# A minibinder for a YCII-related protein

The target is a YCII-related domain-containing protein from Alphaproteobacteria. Its site comprises a strand and neighbouring helices and loops.

Target sequence: MALLSEGQHLFVAELSYLAPMEEVDALIGPHRAFLKDQYAAGHFLASGAKVPRDGGVIIAIGTDIEEIEALFRLDPFYTSGVAQYRVIEFNPTMVADGLR

Starting binder, 94 residues: SLEAELRIPVEDLSPREKYELRRAFQAVLAEELPGEDVEVTFGFMERARSSSRAREVHASVEADYDPASGEAPQEFARRVYDEALRRQREALAR

A model of the two together, with the target as the first chain:
Amino acid sequence: MALLSEGQHLFVAELSYLAPMEEVDALIGPHRAFLKDQYAAGHFLASGAKVPRDGGVIIAIGTDIEEIEALFRLDPFYTSGVAQYRVIEFNPTMVADGLR
Amino acid sequence: SLEAELRIPVEDLSPREKYELRRAFQAVLAEELPGEDVEVTFGFMERARSSSRAREVHASVEADYDPASGEAPQEFARRVYDEALRRQREALAR
């Protein structure tokens, strides 16, 4: 099965840290557990720290921004308030070979 | 017991304003429910379109709490949020 199906959009979530790094670091374990669950469910394509590391990026796959935002709200970084989310939805009309 | 969830449209707050609002919310809640074991969510999300309707704070509270005045859980949560916002605004006006 293709990673991206016709009609699916990509959702770029930019996370920006709001709290001191000590507070963020304390939640990295739970945050990674959240990511693992979403990858296992097929909802997330990629994620990682920004450069410079003042937050992160998550790329999700779906068809409905409200449903994807609901997944993002499960993130301990979100629920604790140590990071804010800014979400961009786009229609990937061109993708690399192998994604489809 | 108390279970409440709010999703409130917010203005475009700076990172410092967001951090202070979160801390004010936690402080007000601790004063209202002293000694209680409280589960709290307080998160910020926005969409890239920059509409104020696309920005929100998600606040939720869960505690073993029995409001003596008959105050509904949502009314309690909103009152805590409104006081937090007031404290944040006062701090920024100094």
């Amino acid at each position: 099965m293709a990673l991206l199906s016709e009609g699916q959009h990509l959702f770029v979530a930019e996370l920006s840290y709001l709290a001191p790094m000590e507070e963020v670091d304390a939640l990295i374990g739970p945050h990674r557990a959240f990511l693992k669950d979403q990858y296992a469910a097929g909802h997330f394509l990629a994620s990682g720290a920004k450069v410079p590391r003042d937050g992160g990026v998550i790329i999700a796959i779906g068809t409905d921004i409200e449903e994807i935002e609901a997944l993002f709200r499960l993130d301990p970084f979100y629920t604790s308030g140590v990071a804010q989310y800014r979400v961009i939805e786009f229609n990937p009309t061109m993708v690399a070979d192998g994604l489809r | 017991s108390l279970e409440a969830e709010l999703r409130i449209p917010v203005e475009d707050l700076s990172p410092r304003e967001k951090y202070e609002l979160r801390r004010a919310f936690q402080a007000v809640l601790a004063e209202e429910l002293p000694g209680e074991d409280v589960e709290v969510t307080f998160g910020f999300m926005e969409r890239a379109r920059s509409s104020s309707r696309a920005r929100e704070v998600h606040a939720s509270v869960e505690a073993d709490y029995d409001p003596a005045s008959g105050e509904a859980p949502q009314e309690f949560a909103r009152r805590v949020y409104d006081e937090a916002l007031r404290r944040q605004r006062e701090a920024l006006a100094r």

The binder's second strand pairs with target strand Q84 to I88, between target L18 and a helical patch bearing target E69, R73 and Y78. All structures and binding effects here are predicted from computer-generated interfaces, not measured. Mutations are always in the binder, and each variant is compared with the best so far, the working design.

## The pairing strand and first helix

Q: Take F to I at position 44, A to Y at 48 and H to M at 58. F44 touches target L18 and Q84, A48 target I88, and H58 target Y78. Predicted binding stays about equal: true or false?

A: False; it is predicted to be far weaker. No reliable pose emerges to single out a cause.

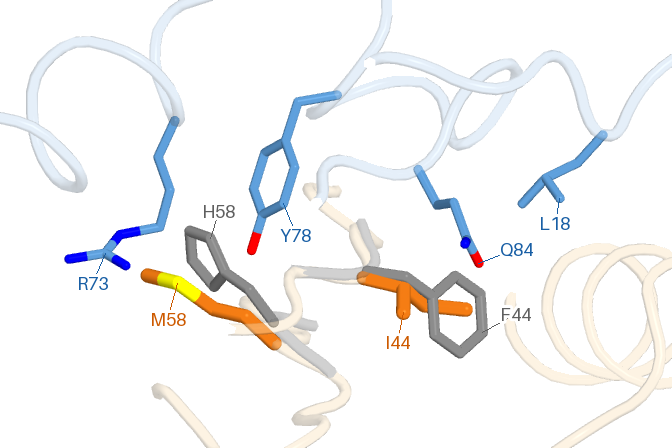
F to I at 44 and H to M at 58, with old side chains gray, new ones orange, and target L18, R73, Y78 and Q84 blue. Dashes in these pictures mark polar contacts in a single prediction; only those that persist from model to model count as bonds in the text.

Q: Take F to H at position 42 and M to Y at 45. F42 makes backbone hydrogen bonds with target T79 and G81; M45 rests against target E69, R73, Y78, Y85 and V87. How does binding compare?

A: It is predicted to be much weaker, with placement uncertain. Tyrosine may fit poorly where flexible methionine sits.

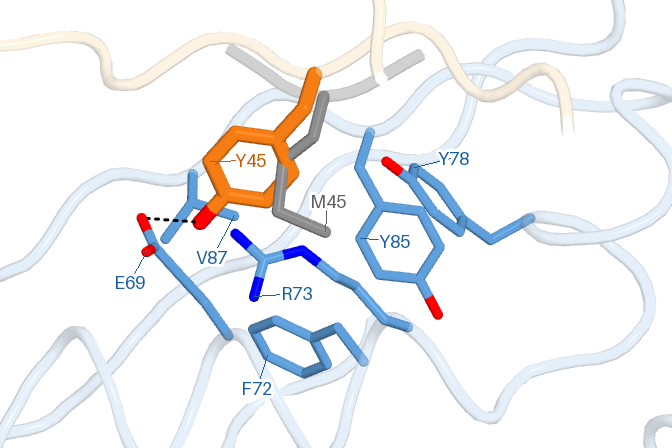
M to Y at 45, among target E69, R73, Y78 and Y85.

Q: Take R to N at position 22 and L to A at 92. R22 forms a salt bridge with target E23 and contacts target S80 and G81; L92 has no lasting contact. Stronger, weaker or unchanged?

A: Stronger, by prediction, and both mutations enter the working design. N22 keeps only the hydrogen bond to target S80's backbone, while binder Y19 gains contact with target E23. The shorter side chain may make room for that tyrosine, though neither mutation is tested alone.

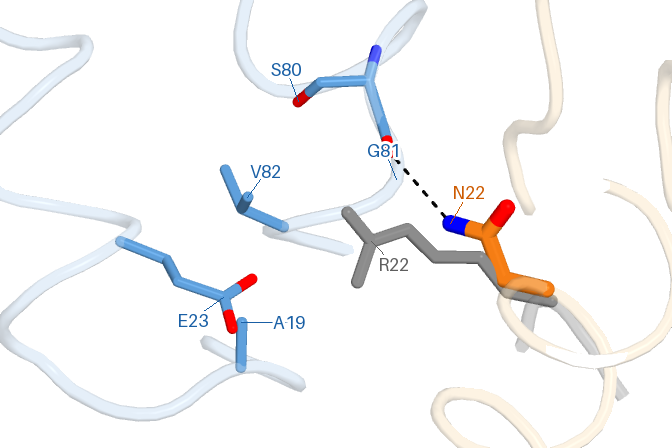
R to N at 22, near target E23, S80 and G81.

Q: Take M to F at position 45 and E to A at 46. M45 meets the target's helical patch; E46 forms a salt bridge with target R86. Binding holds level: true or false?

A: False; modelled binding falls sharply, leaving no dependable pose. A rigid ring and a lost charge pair could both contribute.

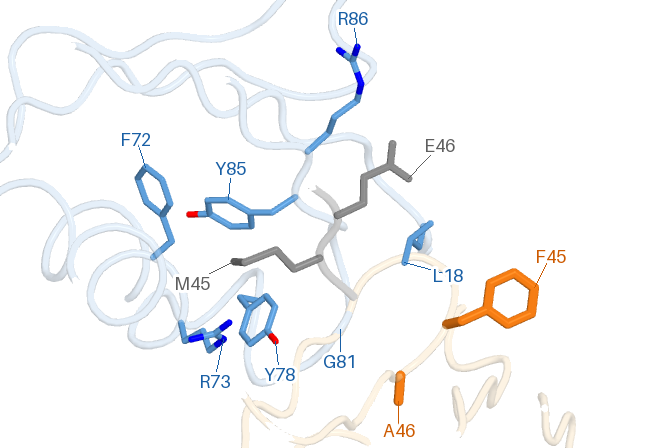
M to F at 45 and E to A at 46, overlaid on the earlier pose near target Y78, Y85 and R86.

Q: Take T to N at position 41, F to S at 42 and F to L at 44. T41 touches target T79, F42's backbone target T79 and G81, and F44 target L18 and Q84. What happens to binding?

A: It is predicted to weaken greatly, and the geometry is unresolved. These replacements may favor a strand less.

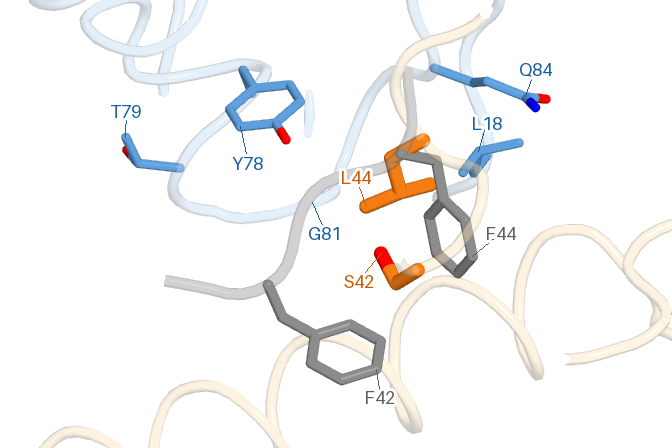
F to L at 44 and F to S at 42, near target L18, T79 and Q84.

## The sheet and its flanks

Q: Consider Q to V at position 26, V to R at 38 and H to T at 58. Only H58 steadily touches the target, at Y78. Stronger, weaker or unchanged?

A: Far weaker, as computed. Without a trustworthy pose, contacts cannot explain why.

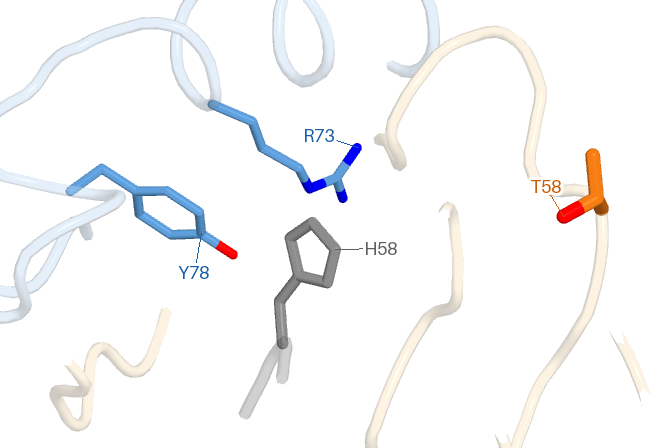
H to T at 58, overlaid on the earlier pose near target R73 and Y78.

Q: Consider K to I at position 18, N to S at 22 and M to L at 45. K18 hydrogen-bonds to target Q84 and N22 to target S80, while M45 meets the helical patch. Binding is about equal: true or false?

A: False; predicted binding is far worse, with no settled placement. One possible cost is that isoleucine's side chain cannot hydrogen-bond.

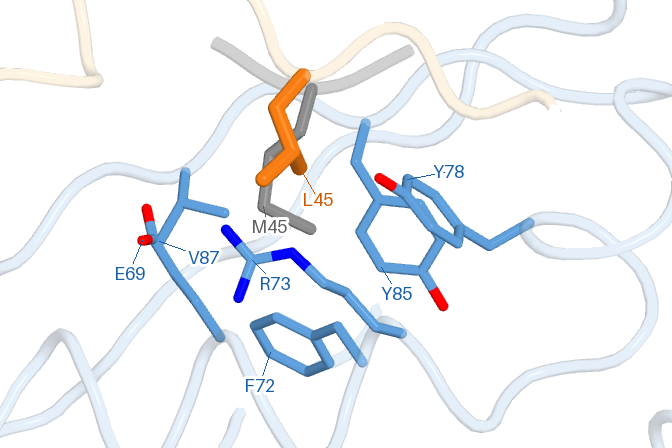
M to L at 45, among target E69, Y78 and Y85.

Q: Consider F to V at position 44 and H to N at 58. F44 touches target L18 and Q84; H58 touches target Y78. How does this variant bind?

A: Much more weakly, by prediction. The pose is doubtful, but removing both rings plausibly reduces packing.

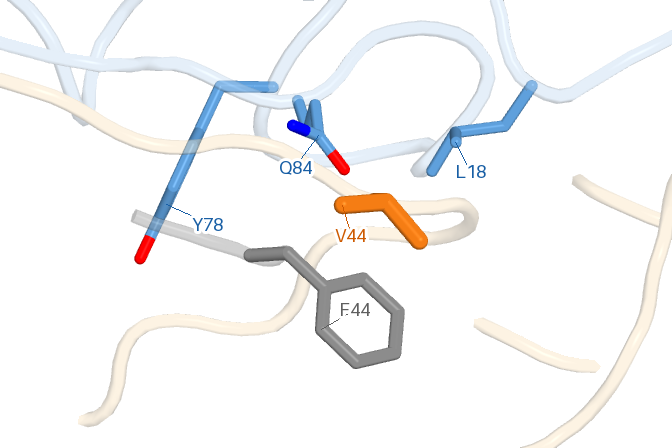
F to V at 44, overlaid on the earlier pose near target L18, Y78 and Q84.

Q: Consider F to V at position 44 with M to L at 45, altering the residues against target L18 and the helical patch respectively. Stronger, weaker or unchanged?

A: Far weaker in the model. V44 keeps target Q84 and the backbone bond to target Y85, but loses target L18; L45 loses target R73. Side-chain reach seems to matter even when strand pairing survives.

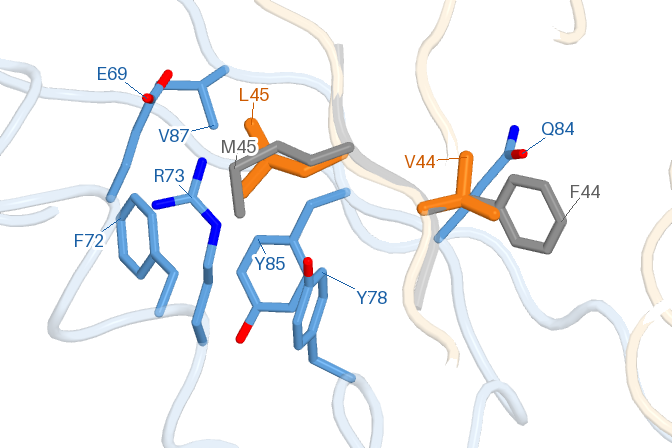
M to L at 45 and F to V at 44, near target R73, Q84 and Y85.

Q: Consider H to T at position 58, A to V at 59 and A to S at 72. H58 leans on target Y78; neither alanine makes steady contact. Binding stays similar: true or false?

A: False; predicted binding improves, and this becomes the working design. T58 both touches and hydrogen-bonds to target Y78, while V59 and S72 make no steady contact. Binder R7 gains packing against target R73, and M45 loses target V87.

The new bond may help, as may the strand preference of threonine and valine. Yet T58 also appears in an earlier, much poorer variant, so its companions matter.

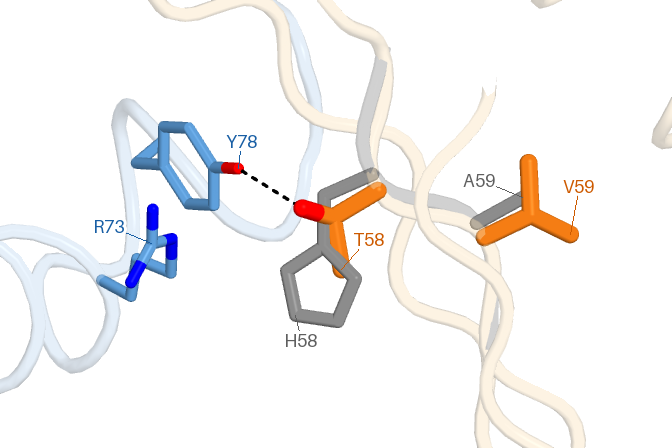
H to T at 58 and A to V at 59, with target R73 and Y78.

Q: Consider F to Y at position 42 and M to I at 45. F42's backbone bonds to target T79 and G81; M45 touches target E69, R73, Y78 and Y85. How does binding compare?

A: It is computed to be far weaker, without a clear pose. Branched isoleucine may not reproduce methionine's fit.

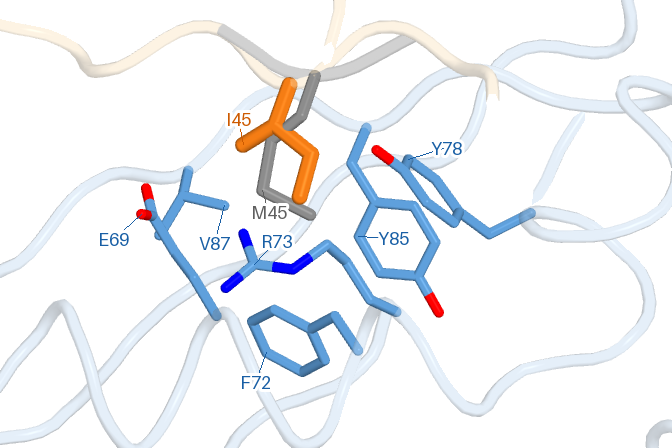
M to I at 45, among target E69, R73, Y78 and Y85.

## Around target R73 and Y78, and beyond

Q: Try R to Q at position 7 and E to A at 56. R7 lies against target R73 despite their like charges; E56 forms a salt bridge with it. Stronger, weaker or unchanged?

A: Far weaker, by prediction. Neither replacement holds a contact, and although new packing appears elsewhere, hydrogen bonds to target T79 and S80 vanish. These losses may outweigh any relief from repulsion.

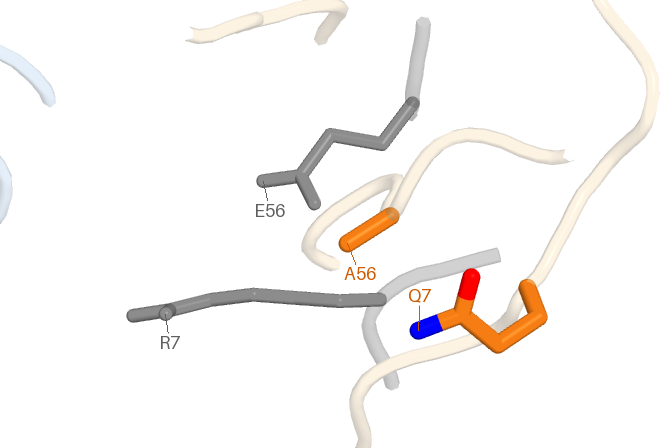
R to Q at 7 and E to A at 56, with the old binder overlaid on the new pose.

Q: Try K to I at position 18 and F to L at 44. K18 contacts target L18 and Q84; F44 pairs with target Y85. Binding barely moves: true or false?

A: False; expected binding drops steeply. No convincing arrangement emerges, so the cause remains open.

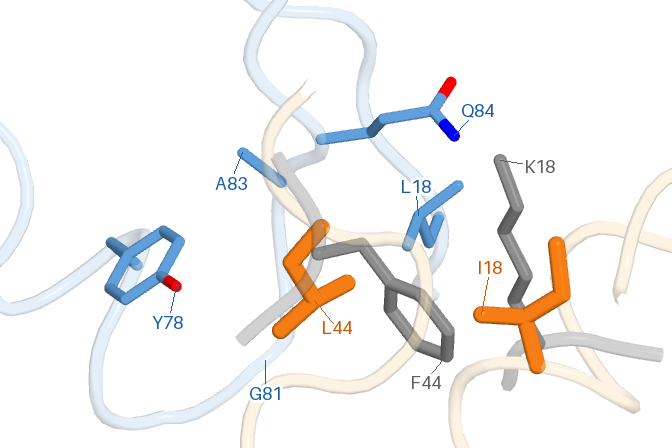
F to L at 44 and K to I at 18, near target L18 and Q84.

Q: Try T to Y at position 41, G to F at 43 and T to I at 58. T41 touches target T79; T58 and G43's backbone hydrogen-bond to target Y78. How does this variant bind?

A: Far more weakly, as modelled, and its placement is unclear. Added bulk may crowd target Y78, and isoleucine lacks threonine's hydroxyl.

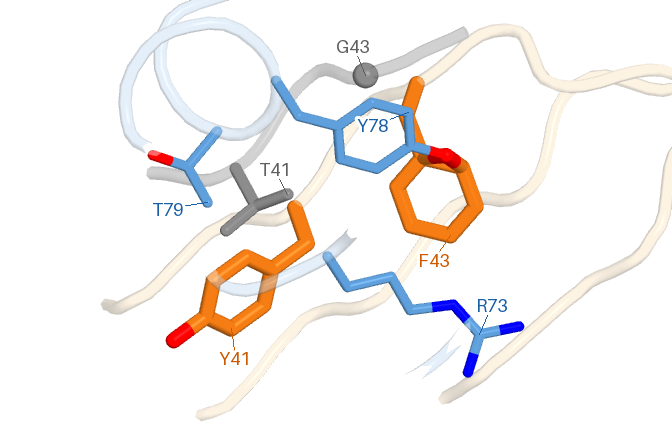
G to F at 43 and T to Y at 41, near target R73, Y78 and T79.

Q: Try R to P at position 53, in a loop, and A to L at 77, in the second helix. Neither original residue steadily touches the target. Stronger, weaker or unchanged?

A: Stronger, by prediction, and both join the working design. Neither gains a contact, and binder A48 loses target I88, so contacts do not explain the gain. Proline might stiffen the loop, or leucine improve internal packing.

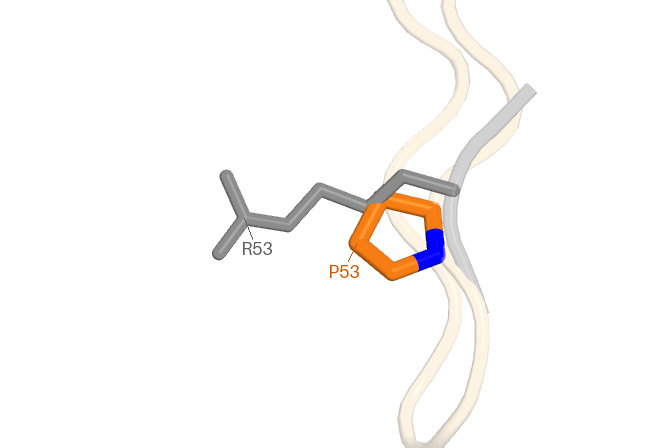
R to P at binder position 53.

Q: Try M to Q at position 45 and R to M at 47. M45 occupies the helical patch; R47 touches target I65 and forms a salt bridge with target E69. Binding is comparable: true or false?

A: False; predicted binding is far worse. M47 takes over the patch, Q45 touches target G81, and binder R49 pairs with target E69. Binder E56 loses its salt bridge to target R73. The strand appears to slip, perhaps because the patch prefers methionine.

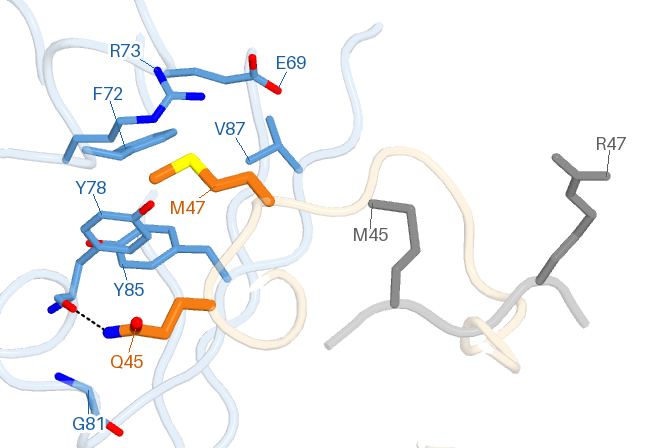
M to Q at 45 and R to M at 47 near target E69, Y78 and G81, with the old binder overlaid on the new pose.

Q: Try R to Y at position 7 and E to M at 46. R7 touches target R73; E46 pairs its charge with target R86. What happens to binding?

A: It is predicted to weaken greatly, with no credible pose. Losing the negative charge is one plausible cause.

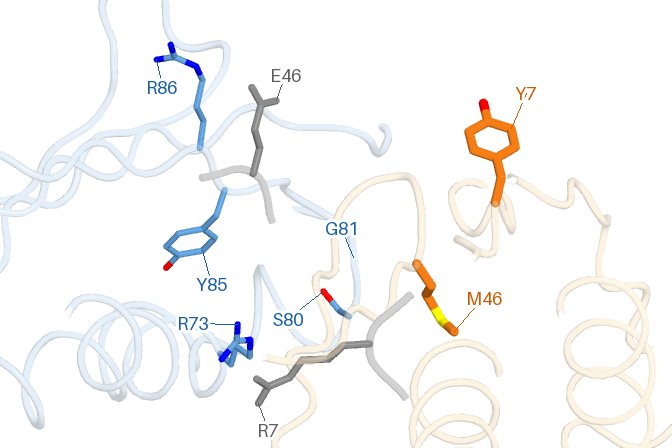
E to M at 46 and R to Y at 7, overlaid on the earlier pose near target R73 and R86.

Q: Try R to Y at position 7 with F to H at 44. R7 touches target R73; F44's backbone bonds to target Y85. Stronger, weaker or unchanged?

A: Far weaker, as computed. H44 keeps that bond and touches target L18 and Q84, but Y7 holds no contact and binder F42 loses its bond to target G81. The added packing apparently cannot compensate.

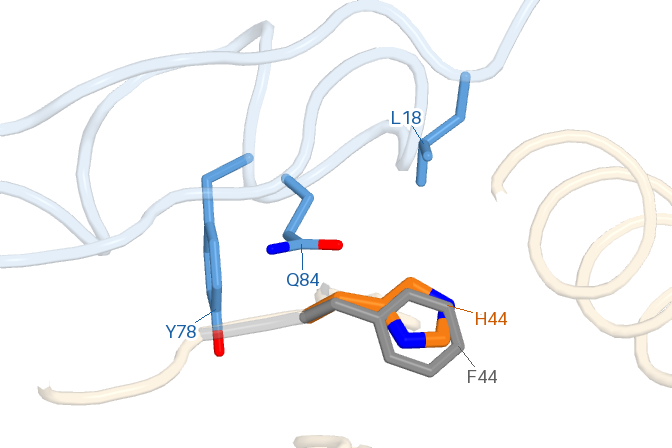
F to H at 44, near target L18, Y78 and Q84.

## The whole interface

The best design carries N22, P53, T58, V59, S72, L77 and A92. It is predicted to bind far better than the start, with a confidently modelled interface.

Final sequence: SLEAELRIPVEDLSPREKYELNRAFQAVLAEELPGEDVEVTFGFMERARSSSPAREVTVSVEADYDPASGESPQEFLRRVYDEALRRQREAAAR

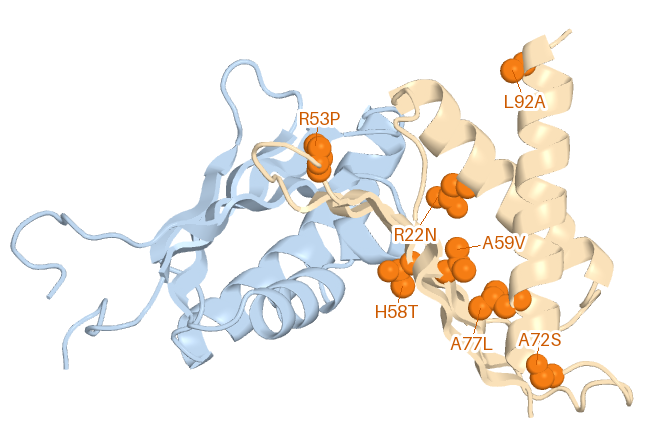
The final complex, with the target pale blue, the binder pale orange and mutated side chains as orange spheres.

The predictions favor a binder whose backbone at positions 42 to 48 hydrogen-bonds to target Y78, T79, G81, Y85 and V87. Along it, they favor small G43, flexible, hydrophobic M45 and phenylalanines at 42 and 44, although those two finally make only backbone contacts. Charges are complementary: binder E46, R47 and E56 meet target R86, E69 and R73 respectively. On the flanks, binder K18, Y19, N22 and T58 supply hydrogen bonds, and R7 adds packing.

The predictions disfavor replacing M45 or either phenylalanine, crowding target Y78, and removing the sheet's salt bridges. Because every variant combines mutations, these preferences remain inferences about individual positions.